Mutating a minibinder against ribonuclease VapC

The target was ribonuclease VapC from Burkholderiales.

Target sequence: MYLLDTNTLIYFFKQQGQVAAHLKNIAASQIAIPSVVLFELEYGIFRSTRPERQRKGIDAALKVYGVLSLGDKAARSAAQIKYTLEAAGTPIGHFDLLIAGMALAHDLTLVTRNIREFECVPGLKVENWYE

Starting binder sequence: QPPSIEELKNYMKLTLFIALYYLFGSGGDDDDPYDFGSEEEDEDTEIIIEILFSLMDFIQEQIEAKIAAQQ

Co-folded model of the target and the binder:
Amino acid sequence: MYLLDTNTLIYFFKQQGQVAAHLKNIAASQIAIPSVVLFELEYGIFRSTRPERQRKGIDAALKVYGVLSLGDKAARSAAQIKYTLEAAGTPIGHFDLLIAGMALAHDLTLVTRNIREFECVPGLKVENWYE
Amino acid sequence: QPPSIEELKNYMKLTLFIALYYLFGSGGDDDDPYDFGSEEEDEDTEIIIEILFSLMDFIQEQIEAKIAAQQ
């Protein structure tokens, strides 16, 4: 199962990279959208010059792909990741910590173009569907 | 042969891909991450989008009916 980051979903909507090709070959039940990503997409609607069209697209995608709530296991995992990375001198952003925690807690492969941001996270499986 | 739940979900996914194409265009290469597509809209495109979303709703109804029949 795969967990998509915000940019991967944006690439899907914009028909950029290889994201749509990957999604075509994977059953919809194997794809999860983090609630943190939904937060960012919703904020993007409020900032958009065309909010009605973006809402239509996002809502349609949510009829096909499920949203994964953060949950307590992911929050505990993200805290451990934060501690480990700070001790190693390789901190990452707060949203990236939450998404990484969700992926580890549920044994999911994180899909992101920014592989370098997450390579320091022990045990995290990461794929790039842009390239 | 009536389609399985998995086949219906795949039809829904395909319909989504087509709807997103009409909604946002064939490729957004701009630098604005929150501008998904073209600025041009016309009545024919909006009708096609409405038909595609109605088809997605119909497919969802068929999925729910099959789940209910399995109980």
């Amino acid at each position: 199962m795969y967990l998509l980051d915000t940019n991967t979903l944006i690439y899907f909507f914009k028909q950029q990279g290889q994201v749509a090709a990957h999604l075509k070959n994977i059953a919809a039940s194997q794809i999860a959208i983090p609630s943190v990503v939904l937060f960012e997409l919703e904020y993007g609607i409020f900032r958009s010059t065309r909010p009605e069209r973006q809402r239509k697209g996002i809502d349609a995608a949510l009829k096909v792909y499920g949203v994964l709530s953060l949950g307590d296991k992911a929050a505990r995992s993200a805290a451990q990741i934060k501690y480990t990375l700070e001790a190693a001198g390789t901190p990452i952003g707060h949203f990236d910590l939450l998404i990484a925690g969700m992926a580890l807690a549920h044994d999911l492969t994180l899909v992101t173009r920014n592989i370098r941001e997450f390579e320091c996270v022990p045990g995290l499986k990461v794929e790039n569907w842009y390239e | 042969q009536p389609p399985s739940i998995e086949e219906l979900k795949n039809y829904m996914k395909l319909t989504l891909f087509i709807a997103l194409y009409y909604l946002f265009g064939s490729g957004g290469d701009d630098d604005d991450p929150y501008d998904f597509g073209s600025e041009e809209e016309d009545e024919d495109t909006e009708i096609i989008i409405e038909i595609l979303f109605s088809l997605m709703d119909f497919i969802q109804e068929q999925i729910e009916a099959k789940i209910a029949a399995q109980q």

All structures and binding effects here were inferred by computation, not observed in experiments.

The first mutant, K13R, L20V, G27S and D35N, gave a predicted loss. In the binder's first helix, K13 had hydrogen-bonded to the target backbone at L23, K24 and I26; arginine missed I26 and no longer leaned on K24 or Y65. The shorter V20 lost target G57. New bonds from N35 to target S48 and T49 apparently did not compensate.

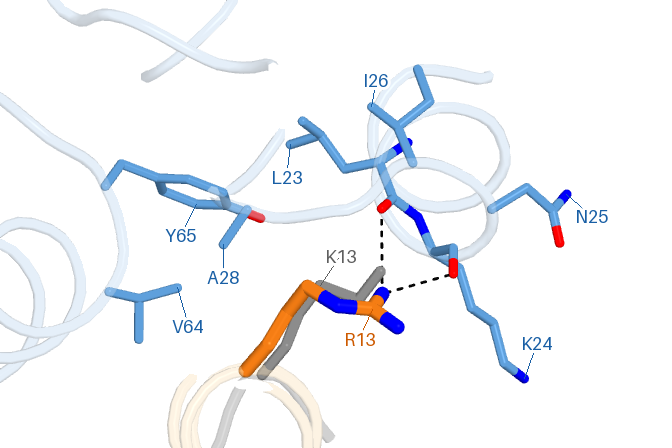
K13R near target L23, K24 and I26, with the old side chain gray, the new one orange and target residues blue. The close-ups each come from a single predicted structure, whose polar contacts are dashed; the text counts only contacts that most of the models share.

With F17Y and F24M, the modelled interaction got weaker than in the starting design. Y17 added hydrogen bonds to target Y65 and nearby backbone but left A20, while M24 kept target F13 and G57 but lost R53 and Q54. Burying a hydroxyl means stripping away water, so the new bonds may have earned little.

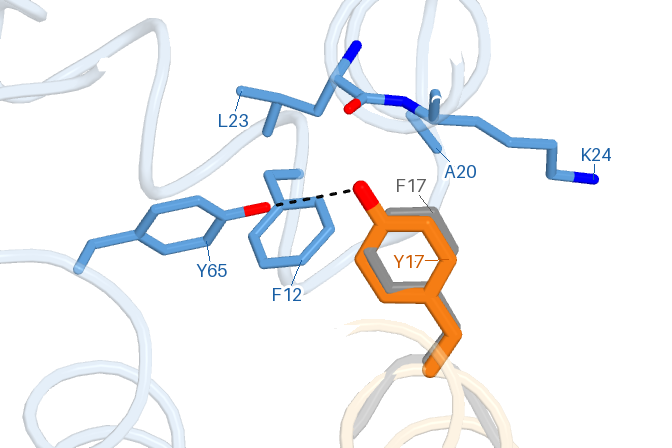
F17Y beside target F12, A20 and Y65.

F17L, G28D, D32Y and Q60A together underperformed in silico. The binder's F17 ring had spanned target F12, A20, L23 and K24, whereas leucine reached only F12. That lost packing may have outweighed the loop's new contacts with target K14 and R47.

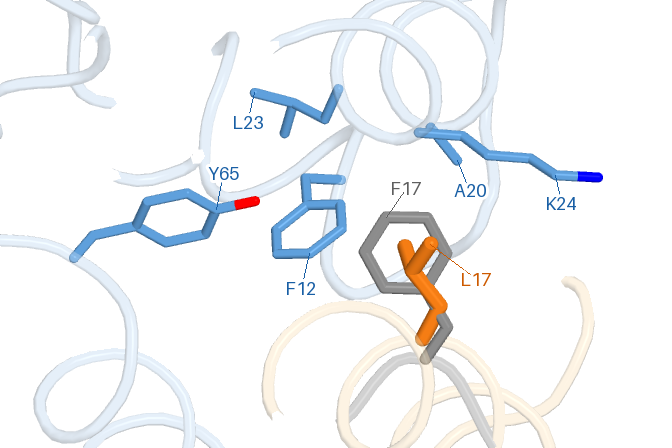
F17L near target F12, L23 and K24.

Predicted affinity was essentially unchanged by F17I and F24Y, so the start remained the best design so far. I17 retained only target F12 and K24, while Y24 preserved the old ring's contacts and added hydrogen bonds to the target backbone at R53, Q54 and G57. The two effects may have cancelled.

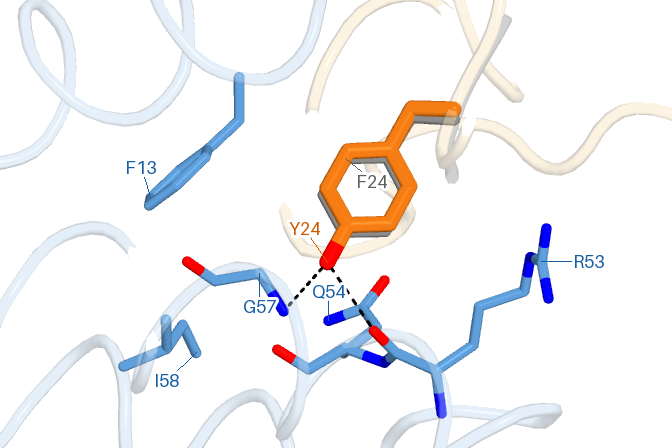
F24Y with target F13, R53, Q54 and G57.

M12H, K13E, L16V and D30E produced a large predicted loss. E13 made none of lysine's bonds to the target backbone, as expected of a carboxylate, which cannot donate hydrogen bonds to carbonyls. V16 also fell short of target F12 and A61. Both plausibly contributed, although neither was tested alone.

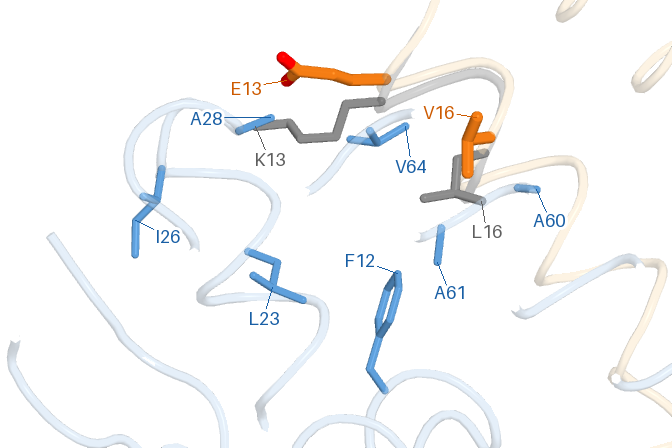
K13E and L16V near target F12, I26, A61 and V64.

Combining F24L and F53L left the modelled interaction about the same, and neither was kept. L24 held only target F13, and L53, in the second helix, largely withdrew from target K56 and A60. Aromatic rings seemed dispensable here, though new contacts from binder Y34 may have masked a cost.

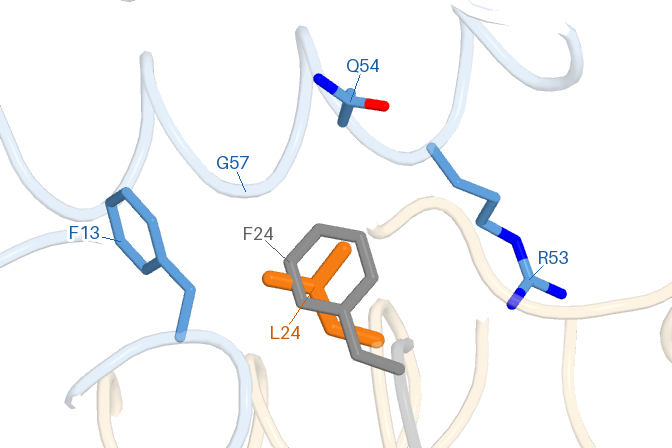
F24L near target F13, R53 and Q54.

The mutant carrying L23F, P33A, Y34L and E41L was less likely to bind, by the model. L41 could not make glutamate's salt bridges to target R50 and R53, and F23 lost both target K56 and a backbone hydrogen bond to R53. L34 moved from target G44 to I10, F13 and K14, suggesting a loop rearrangement that failed to repay those losses.

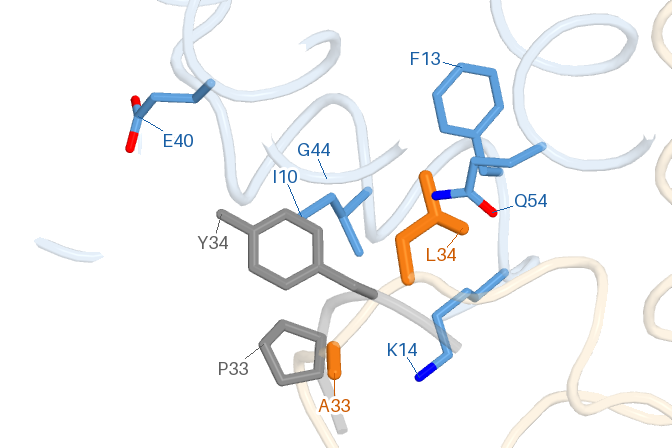
Y34L and P33A with target I10, F13, K14 and G44.

Predicted affinity decreased sharply with L16F, G28A, P33E and Y34F. F16 kept leucine's partners and added target F13. F34 abandoned target G44 and its backbone bond to Q54, settling against I10 and F13, and binder E46 lost its salt bridge to target K56. With contacts also gained, the size of the drop had no clear explanation.

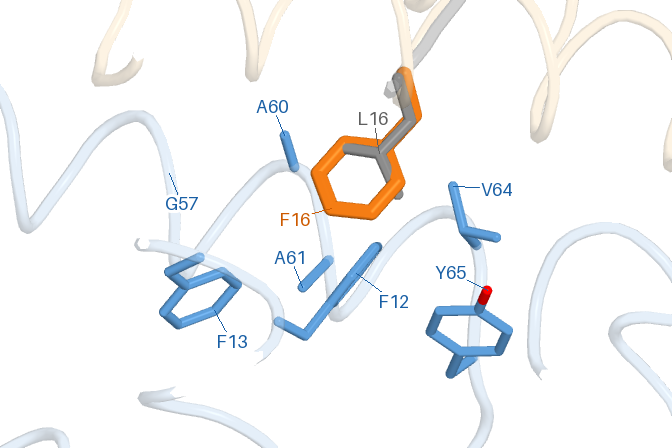
L16F among target F12, F13, A60 and V64.

L16F, E40N, E41L and F53L brought a predicted gain, and all four were carried forward in the new best design so far. F16 met the same target residues as leucine, F12, A60, A61 and V64, perhaps filling that hydrophobic patch more fully. L41 gave up its salt bridges but still lay against target R53, and L53 retained target K56. Three of these mutations had appeared in discarded mutants, so context evidently mattered, and none could be credited individually.

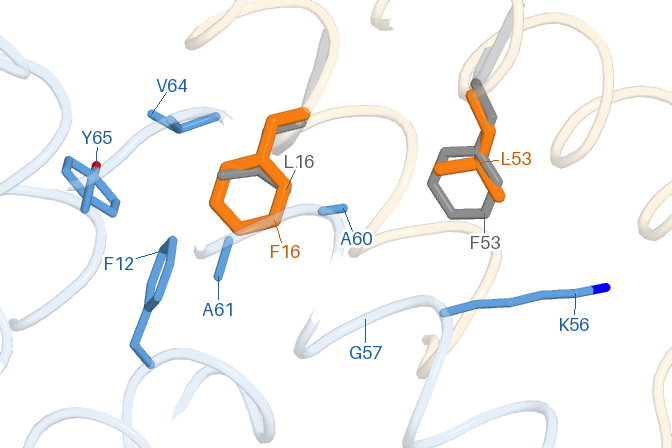
L16F and F53L with target F12, K56, A60 and V64.

Against this new baseline, Y21Q, F24N, G37Y and D57E made the modelled interaction much weaker. N24 left target R53, Q54 and G57 for K14 and Q15, while Y37 moved onto target R53 and Q54. E57 lost the salt bridge to target K63. A small polar residue probably suited position 24 poorly, and replacing glycine may have strained the loop.

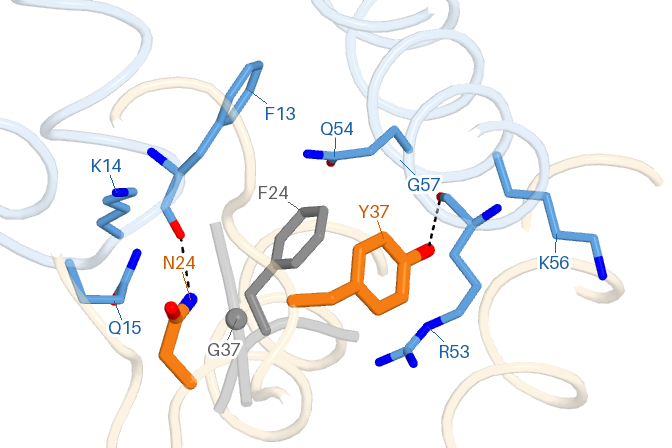
F24N and G37Y near target F13, K14, R53 and Q54.

E6K and L20F underperformed by a wide margin in silico. Binder position 6 had hardly reached the target, making position 20 the likelier cause. F20 kept target F12 and F13 and added Q15, but its neighbour F24 lost target Q54. Crowding was possible, though the contacts did not establish it.

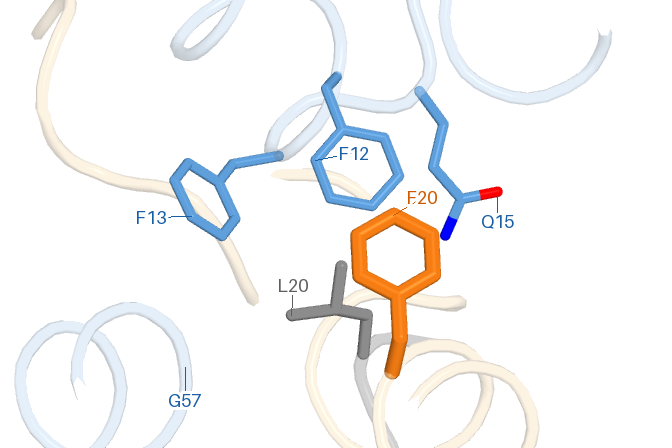
L20F beside target F12, F13 and Q15.

A large predicted loss followed M12W and F36M. In the binder loop, F36 had nestled among target I10, F13, K14 and Q54; methionine lost I10 and the backbone bond to Q54. W12 added target K63, but adjacent K13 lost target V64. Either a looser loop anchor or tryptophan's bulk could have been responsible.

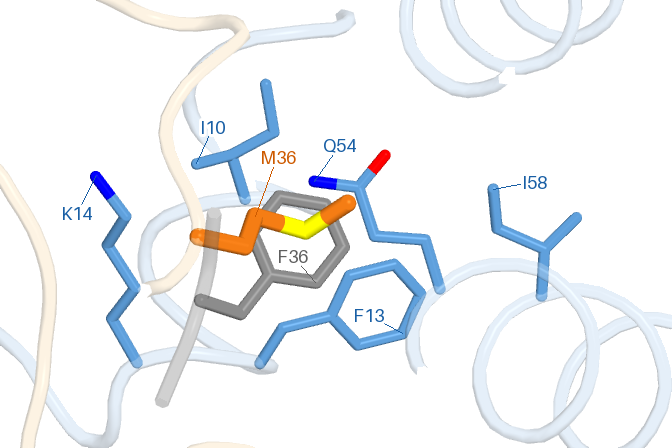
F36M among target I10, F13, K14 and Q54.

F17Y, G25A, D29E and D30K decreased predicted affinity. Y17 again traded contact with target A20 for hydrogen bonds, and K30 lost aspartate's bond to target Q16. The repeat suggested, without proving, that the site around binder position 17 preferred a purely nonpolar side chain.

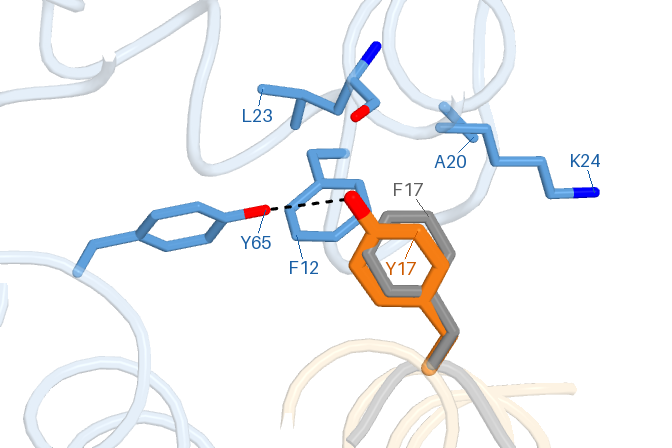
F17Y near target A20, L23 and Y65.

By the model, D35S, F36Y, L53F and Q60S made binding less likely. Y36 kept phenylalanine's contacts and F53 regained target A60. The clearest cost was at binder D35, whose hydrogen bonds to target S48, T49 and R50 vanished with serine, probably too short to replace the carboxylate.

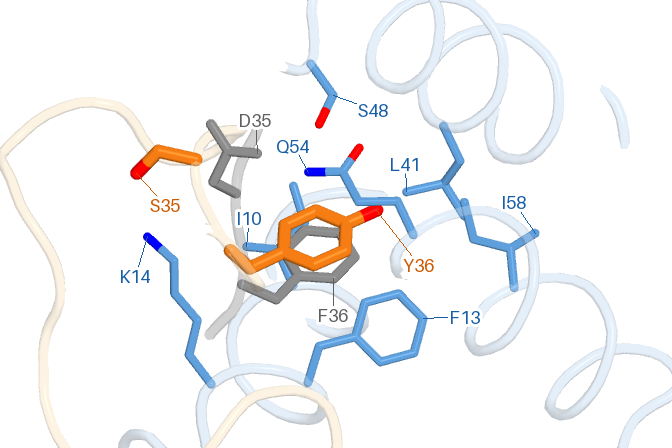
F36Y and D35S with target F13, K14, S48 and Q54.

The modelled interaction weakened with Y34I and L41Q. Y34 had rested on target G44 and R47 while its backbone bonded to S48 and Q54; isoleucine kept only G44. Q41 also drew away from target R53. A side chain branched close to the backbone may have fitted this loop conformation poorly.

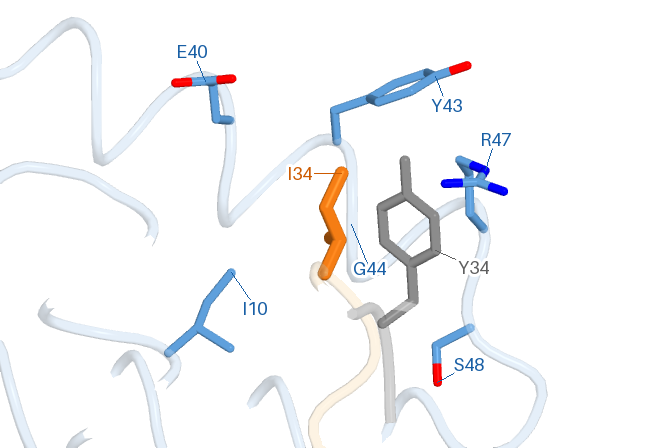
Y34I near target G44, R47 and S48.

K13Y and Y34K resulted in a predicted loss. Y13 gained target A28 and Y65 but lost the bonds to the K24 and I26 backbone. K34 formed a salt bridge with target E40 while surrendering all of tyrosine's contacts. The new interactions appeared to be worth less than those they replaced.

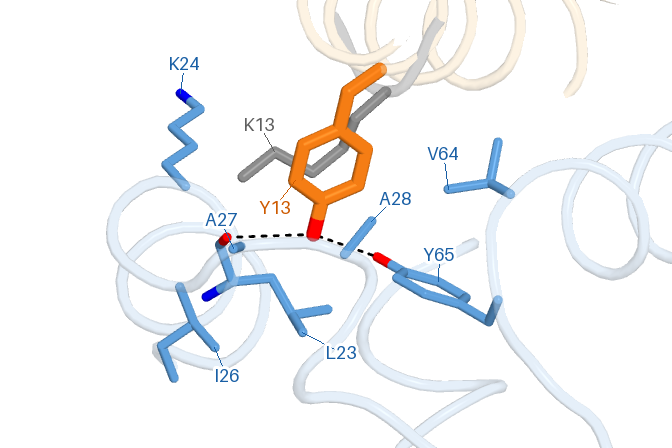
K13Y beside target L23, A28, V64 and Y65.

The L14M and I18V mutant outperformed the best design so far in silico, and both mutations were kept. Neither position touched the target consistently, before or after. Elsewhere, binder Y34 gained a hydrogen bond to target R47, and binder L23 stopped packing against target R53. The contacts left the gain unexplained, though a change in the binder's internal packing was possible.

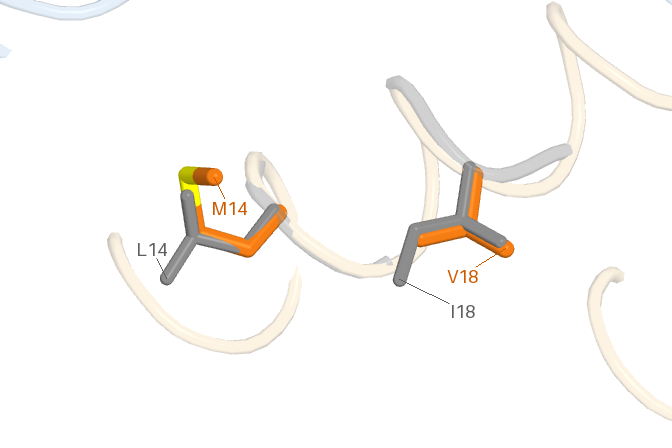
L14M and I18V, with no target residue close enough to draw.

That mutant was the best overall, a large predicted gain over the start, and carried L14M, L16F, I18V, E40N, E41L and F53L.

Final binder sequence: QPPSIEELKNYMKMTFFVALYYLFGSGGDDDDPYDFGSENLDEDTEIIIEILLSLMDFIQEQIEAKIAAQQ

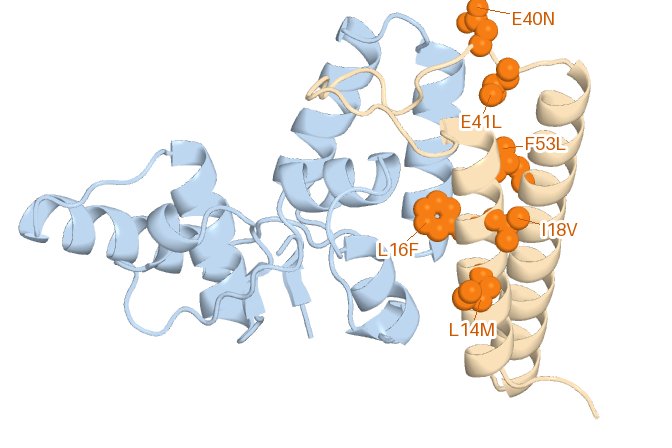
The final complex, with the target pale blue, the binder pale orange and side chains that differ from the start as orange spheres.

The predictions favored a hydrophobic face on the binder's first helix, with F16, F17, L20 and F24 covering the target surface around F12, F13, A60 and V64, and K13 donating hydrogen bonds to the target backbone at its edge. In the loop, they favored Y34 against target G44 and R47, D35 bonded to target S48 through R50, and F36 against target I10 and F13. The second helix supplied L53 and M56 for packing and D57 opposite target K63. Binder position 24 tolerated tyrosine or leucine, and the salt bridges from position 41 were dispensable.

Because mutations always came in groups, the warnings remained tentative. The predictions disfavored mutants that replaced binder K13, Y34, D35 or F36, resized L20, shrank position 16, or put tyrosine at 17 or asparagine at 24. They favored preserving those anchors over trading them for new polar contacts, and rewarded modest hydrophobic adjustments even at positions that did not touch the target.